User: The target is an endonuclease domain-containing protein from Bacteroidota, possibly just one domain of it: MKTIIYGMKPTRKTMHLGASPAIFKFAQQLRENPTPAEEILWEHLRDRKMEDVKFRFQHPFRKYVGDFYSQELKFVVELDGHHHEEKLQKFSDEDRTEVLKADGIYILRFSNEDVLFRLSETLVKIKDEVQRLKLDKVKNK

The starting design is a 65-residue helical minibinder: MKSIVEKAIEEIEELIKELEKEGKPDHKEIIDVLRRMLSFLKENGNEERAKNYLKVIEKIKKRLQ

Predicted complex (target, then binder):
């Protein structure tokens, strides 16, 4: 993939797609008190453990926070239940999905139960998607 | 006098011990999950995390019934 350069293109805006200070603060709060499923999955994704890909935990972009985000692959892994219905005053799941797809961000969703009870299967599915996206990146160079 | 963090640690330890005593092969993955939860609480536990962990422990117990 060739990067298009338009004089001055802020890296922070590319990484966070214009996320507001409020979204950054929300991301920080989520990082400070992860759920058990989030901590377990993060242990397997952090430090480039998954196919040498960098993931970021609770990454702010636009009006959302992605649970596990790879900028290199434009790929987010989401744990269902991170956004409860009672937190809809921030954003709806439908708006989030449409915005992310429009930005070319690939989404893979799991339940907390997938991580807690089917961890090996969950990791295989993530690995498969990472491998596919890495191949797509190489082809589009 | 036990904190909620200490109570959560003890509940996880007891559940692991029970599952290991049963020795069922299909419990191996959930034991690994419980051991990771135990490590997280011991390293960085607080009251909020402990409360969330106790809720997950109850879900695990119900699933294993």
């Amino acid at each position: 993939m060739k990067t298009i350069i338009y004089g001055m293109k802020p890296t922070r805006k590319t990484m966070h797609l214009g996320a507001s200070p409020a979204i950054f603060k929300f991301a920080q709060q989520l990082r400070e008190n992860p759920t058990p499923a989030e901590e377990i999955l993060w242990e397997h994704l952090r430090d480039r453990k998954m196919e040498d890909v960098k993931f970021r935990f609770q990454h702010p972009f636009r009006k959302y926070v992605g649970d596990f985000y790879s900028q290199e692959l434009k790929f987010v892994v989401e744990l269902d239940g991170h956004h409860h219905e009672e937190k809809l005053q921030k954003f709806s799941d439908e708006d989030r999905t449409e915005v992310l797809k429009a930005d070319g961000i690939y989404i893979l969703r799991f339940s907390n139960e997938d991580v807690l009870f089917r961890l090996s299967e969950t990791l295989v599915k993530i690995k498969d998607e990472v491998q596919r996206l890495k191949l797509d990146k190489v082809k589009n160079k | 006098m036990k904190s909620i963090v200490e109570k959560a640690i003890e509940e996880i330890e007891e559940l692991i011990k029970e599952l290991e005593k049963e020795g069922k092969p299909d419990h191996k993955e959930i034991i690994d999950v419980l051991r990771r939860m135990l490590s997280f609480l011991k390293e960085n536990g607080n009251e909020e995390r402990a409360k969330n962990y106790l809720k997950v422990i109850e879900k695990i117990k119900k699933r294993l019934q």

What does the site on the target look like?

Expert: One part runs from E32 through the loop residues N33 and P34 into a helix carrying P36, E39, I40 and E43. The other spans E113 to E121 and includes V115, L116, F117, R118, L119 and S120. Hydrophobic side chains thus sit among mostly acidic ones. The starting design has no reliable predicted position on the target. All structures and binding effects here are computed, and none is measured.

User: Each variant is built on the best design so far, the parent sequence. How does E29W, in the binder's second helix, compare with the start?

Expert: It probably underperforms it. Neither the glutamate nor the tryptophan version settles into a dependable pose, so there are no contacts to explain the decline. The starting design remains the parent sequence.

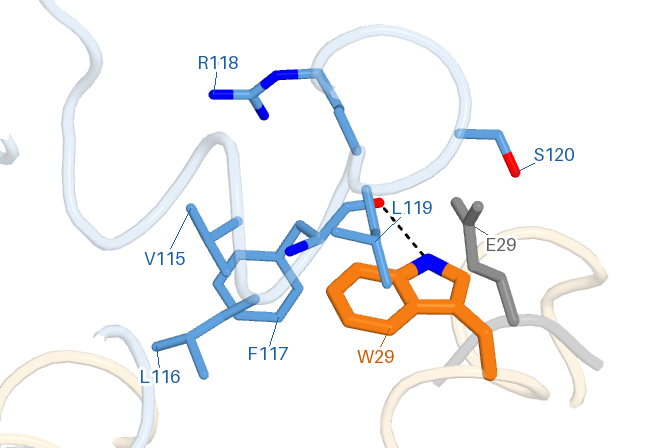
E29W near target residues V115 to S120, with the old side chain in gray, the new one in orange and the target's residues in blue. These views use one predicted model apiece and draw its polar contacts as dashes; some don't hold up in repeat predictions, and the text doesn't count them.

User: Does E29D undermine the parent sequence or build on it?

Expert: It builds on it, with a large predicted gain. The binder now has a defined pose, in which D29 lies against target L119 and S120, hydrogen bonds to their backbone and also bonds with the S120 side chain. Aspartate keeps glutamate's charge but is one carbon shorter and less flexible, which plausibly holds the carboxylate where the target's backbone can meet it. E29D is carried forward.

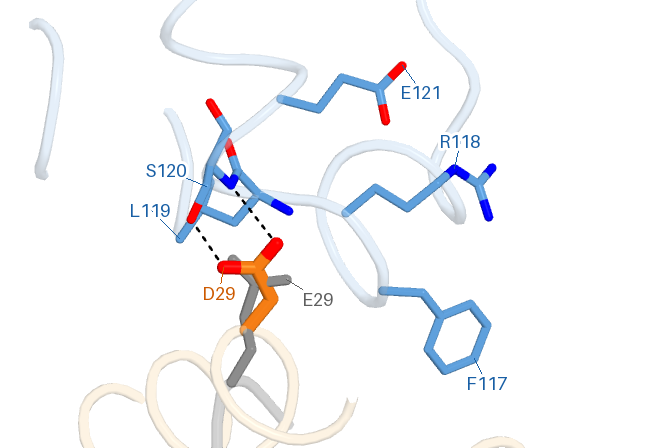
E29D with target residues F117 to E121.

User: Should I60S, in the third helix, be avoided?

Expert: Yes, predicted binding drops sharply. Binder I60 rests against target F117, and with serine the model can no longer place the binder reliably. A small polar side chain probably cannot cover that aromatic ring as isoleucine does. I60 stays.

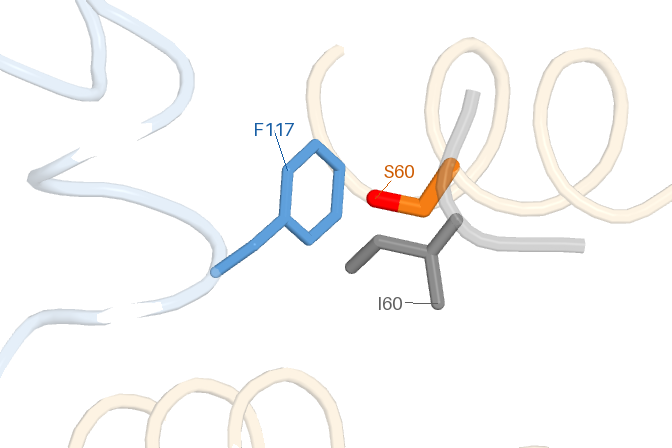
I60S beside target F117.

User: Would leaving out M37L mean missing a better binder?

Expert: Yes, it is predicted to bind better. Binder M37, in the second helix, only grazes target I40, whereas leucine sits firmly against it. The branched, less flexible side chain seems to fit this hydrophobic spot more snugly. M37L joins the parent sequence.

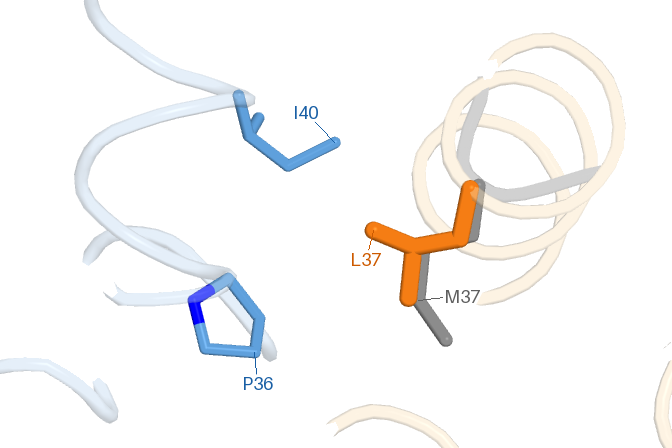
M37L with target P36 and I40.

User: Could K55E boost affinity for the target?

Expert: No, predicted binding stays about level. Neither lysine nor glutamate at this third-helix position makes lasting contact with the target, which is probably why even a charge reversal matters so little. The parent sequence keeps K55.

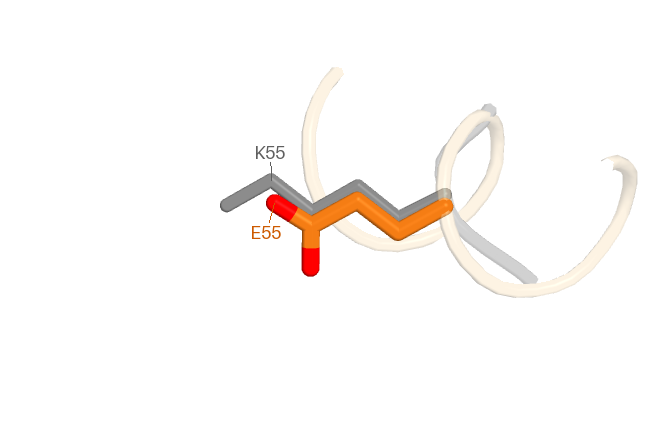
K55E, with no target residue close enough to be drawn.

User: What do R49M, Y53E and V56L together do to the strength of the complex?

Expert: They are predicted to weaken it greatly, and the pose becomes uncertain. All three sit in the binder's third helix. In the parent sequence, R49 forms a salt bridge with target E39, Y53 lies against target P36 and E39 and hydrogen bonds to E39, and V56 touches target P36 and L116.

Methionine cannot make the salt bridge, glutamate would bring a negative charge close to E39, and leucine may crowd the space that valine fills. Any of these could contribute, but the variant does not separate them. None is kept.

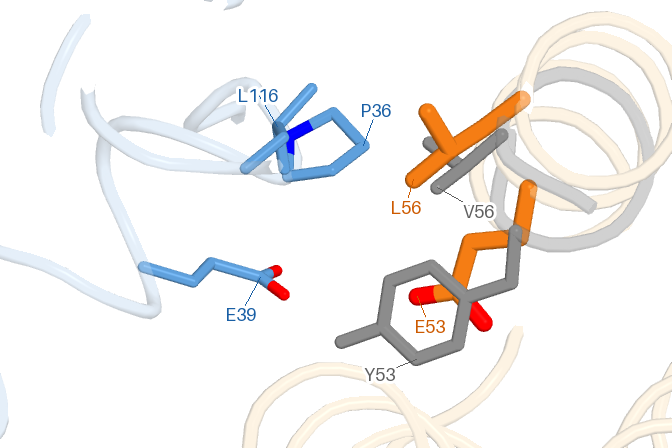
V56L and Y53E with target P36, E39 and L116.

User: How does A8G compare with the parent sequence?

Expert: It probably matches it. Position 8 is in the binder's first helix and has no persistent target contact as either residue. Glycine tends to destabilize helices, but no clear cost shows here. A8 is retained.

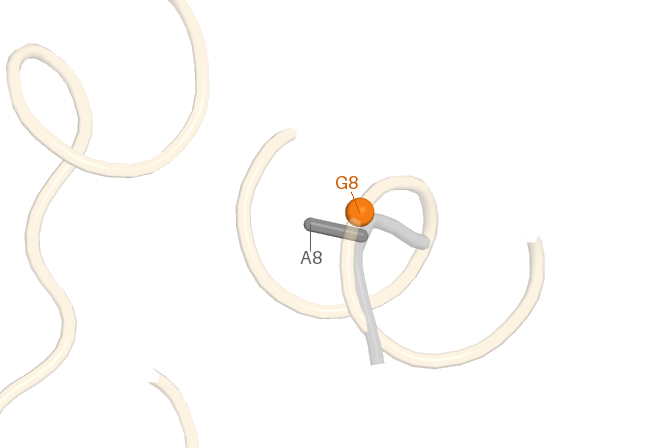
A8G, with no target residue near enough to show.

User: Does R36V undermine what the parent sequence already does?

Expert: No, it keeps pace in the predictions. Binder R36, in the second helix, lies against target I40 and E43 and forms a salt bridge with E43. Valine gives up the bridge but still touches both residues, and binder F40 gains contact with E43. The bridge therefore looks dispensable, or else the new packing offsets its loss. With no clear gain, R36 stays.

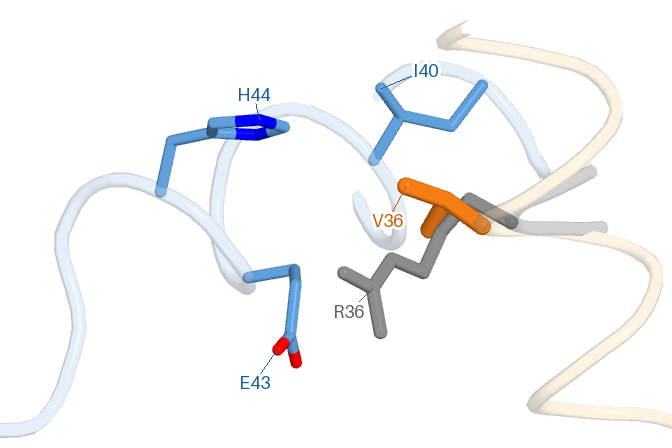
R36V with target I40, E43 and H44.

User: Should Y53H be avoided?

Expert: Yes, expected binding falls steeply. Histidine preserves the contact with target P36 and a hydrogen bond to target E39, and binder L37 now reaches P36 too. What disappears is tyrosine's packing against E39. That suggests the larger ring matters and a hydrogen bond alone is not enough, although the contact change is modest for so large a drop. Y53 remains.

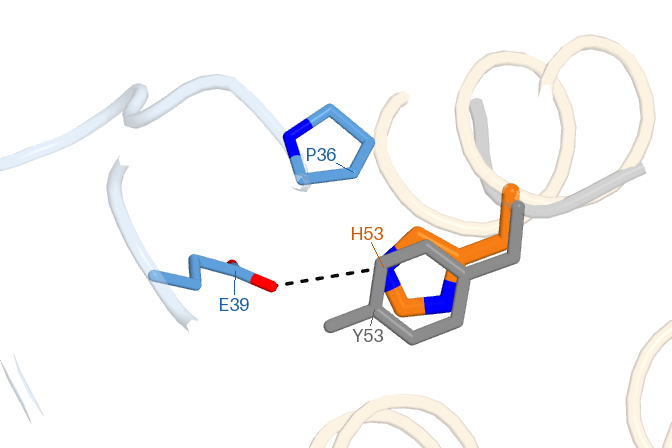
Y53H with target P36 and E39.

User: If I skip the combination of I30S, E48R and L64F, am I missing a better binder?

Expert: Yes, the model expects it to bind better. In the second helix, binder I30 leans on target F117, while S30 instead hydrogen bonds to the backbone of target L116. In the third, E48 merely brushes target N33, while R48 lies against it, hydrogen bonds to the backbone of target P34 and forms a salt bridge with target E39. Binder L64 has no stable target contact, but F64 reaches F117.

Arginine suits the acidic surroundings, and phenylalanine may take over the covering of F117 from I30. Because the replacements arrive together, none can be credited alone. All three enter the parent sequence.

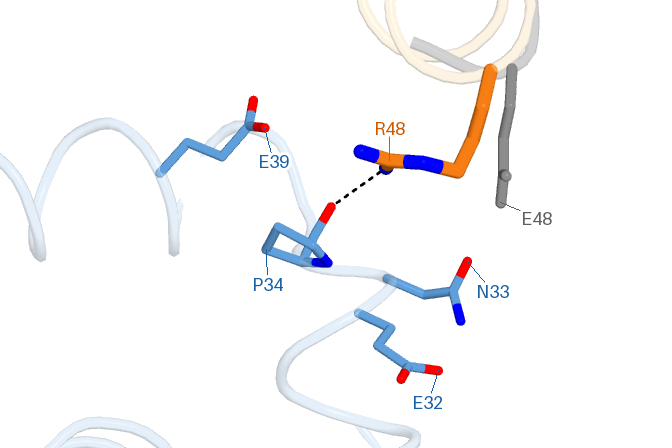
E48R with target E32, N33, P34 and E39.

User: Could R48Y raise affinity?

Expert: No, binding is predicted to stay about the same. Tyrosine loses the salt bridge with target E39, but lies along target N33 and P34 and hydrogen bonds to the backbone of both. This loop apparently accepts an aromatic neighbor as readily as a positive one. R48 is kept.

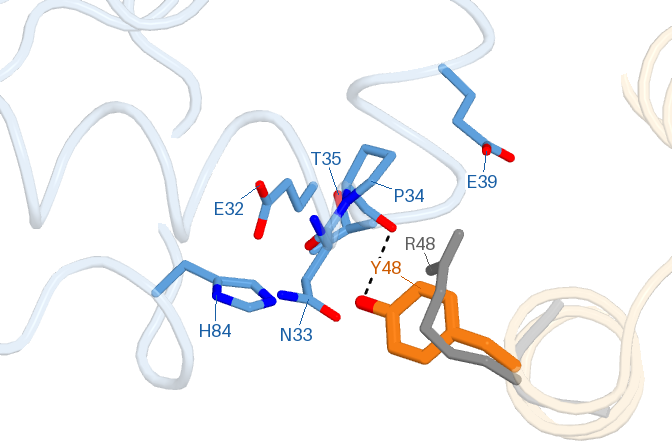
R48Y with target E32 to T35, E39 and H84.

User: What does V33W do to the strength of the complex?

Expert: It weakens it severely in the model, leaving no trustworthy pose. Binder V33, in the second helix, nestles among target I40, L116 and L119, where the two parts of the site meet. Tryptophan is also hydrophobic, but is probably too bulky to let the helix seat there. V33 stays.

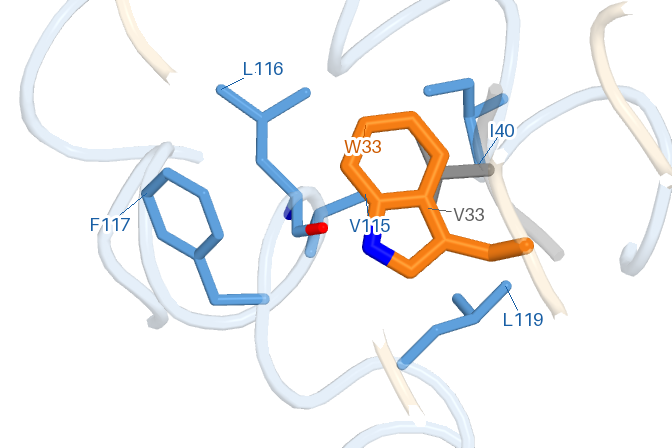
V33W with target I40, V115, L116, F117 and L119.

User: How does R36E measure up to the parent sequence?

Expert: It probably performs about equally. Glutamate loses arginine's contact and salt bridge with target E43, but still touches target I40 and now lies against target H44, forming a hydrogen bond with it. Binder F40 also picks up contact with I40. Positive, hydrophobic and negative side chains all fare alike at binder position 36, so its charge seems unimportant. The parent sequence is unchanged.

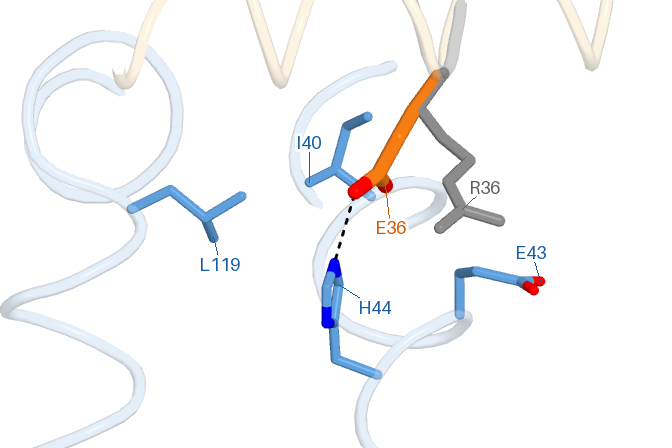
R36E with target I40, E43, H44 and L119.

User: Does L37H undermine the parent sequence?

Expert: Yes, the predicted loss is large, and the binder no longer has a well-defined position. Leucine sits against target I40, and histidine would put a polar ring on that hydrophobic surface. Taken with methionine's weaker showing, this suggests that the spot needs a nonpolar side chain of the right shape. L37 is retained.

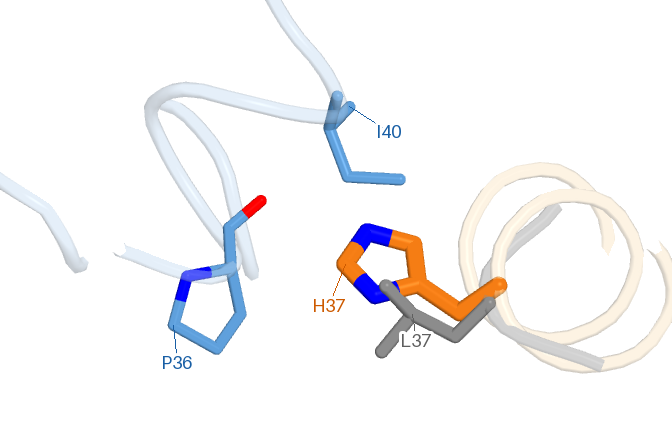
L37H laid onto the earlier design's pose, with target P36 and I40.

User: Should D29V be avoided?

Expert: Yes, modelled binding drops a long way. In the parent sequence, D29 touches target R118, L119 and S120 and hydrogen bonds with the latter two. Valine touches target F117 and R118, but its side chain cannot form hydrogen bonds. Other contacts go as well: binder S30 loses its bond to the target L116 backbone, binder V33 leaves target L119, and binder R36 leaves target I40. The aspartate thus appears to anchor the whole second helix, and it stays.

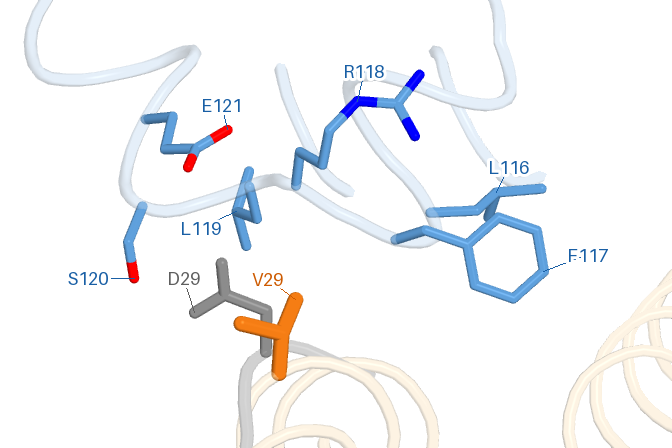
D29V with target residues L116 to E121.

User: Would passing over R48M mean missing a better binder?

Expert: No, it is predicted to bind about the same. Methionine holds none of arginine's contacts with target N33, P34 and E39, and makes no lasting ones of its own, so those contacts seem to add little. The earlier gain from the triple replacement may come from S30, F64 or simply the removal of E48's negative charge, which these variants cannot distinguish. R48 remains.

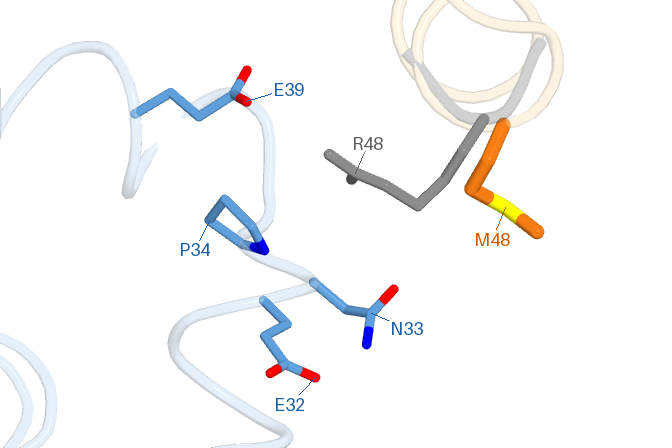
R48M with target E32, N33, P34 and E39.

User: Which design is best overall?

Expert: The one carrying E29D, I30S, M37L, E48R and L64F. It has a confidently modelled interface and is predicted to bind far better than the start.

Its sequence is: MKSIVEKAIEEIEELIKELEKEGKPDHKDSIDVLRRLLSFLKENGNERRAKNYLKVIEKIKKRFQ

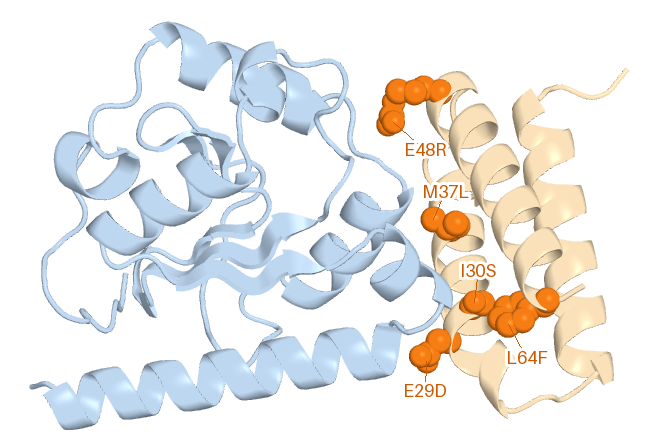
The whole final complex, with the target in pale blue, the binder in pale orange and the side chains that differ from the start as orange spheres.

User: So what does this target want from a binder?

Expert: The predictions favor an interface built from the second and third helices. On the second, they favor aspartate at 29 to hydrogen bond with target L119 and S120, a compact hydrophobic residue such as valine at 33 among target I40, L116 and L119, and leucine at 37 against I40. On the third, they favor tyrosine at 53 over target P36 and E39, and a hydrophobic residue such as isoleucine at 60 against target F117.

Binder S30, R49, V56 and F64 make plausible supporting contacts, but are only varied in groups. Binder positions 36 and 48 tolerate quite different side chains despite their salt bridges, and 8 and 55, which make no steady target contact, accept the replacements tried.

The predictions argue against glutamate, tryptophan or valine at 29, great bulk at 33, polar residues at 37 or 60, histidine at 53, and the combination of R49M, Y53E and V56L.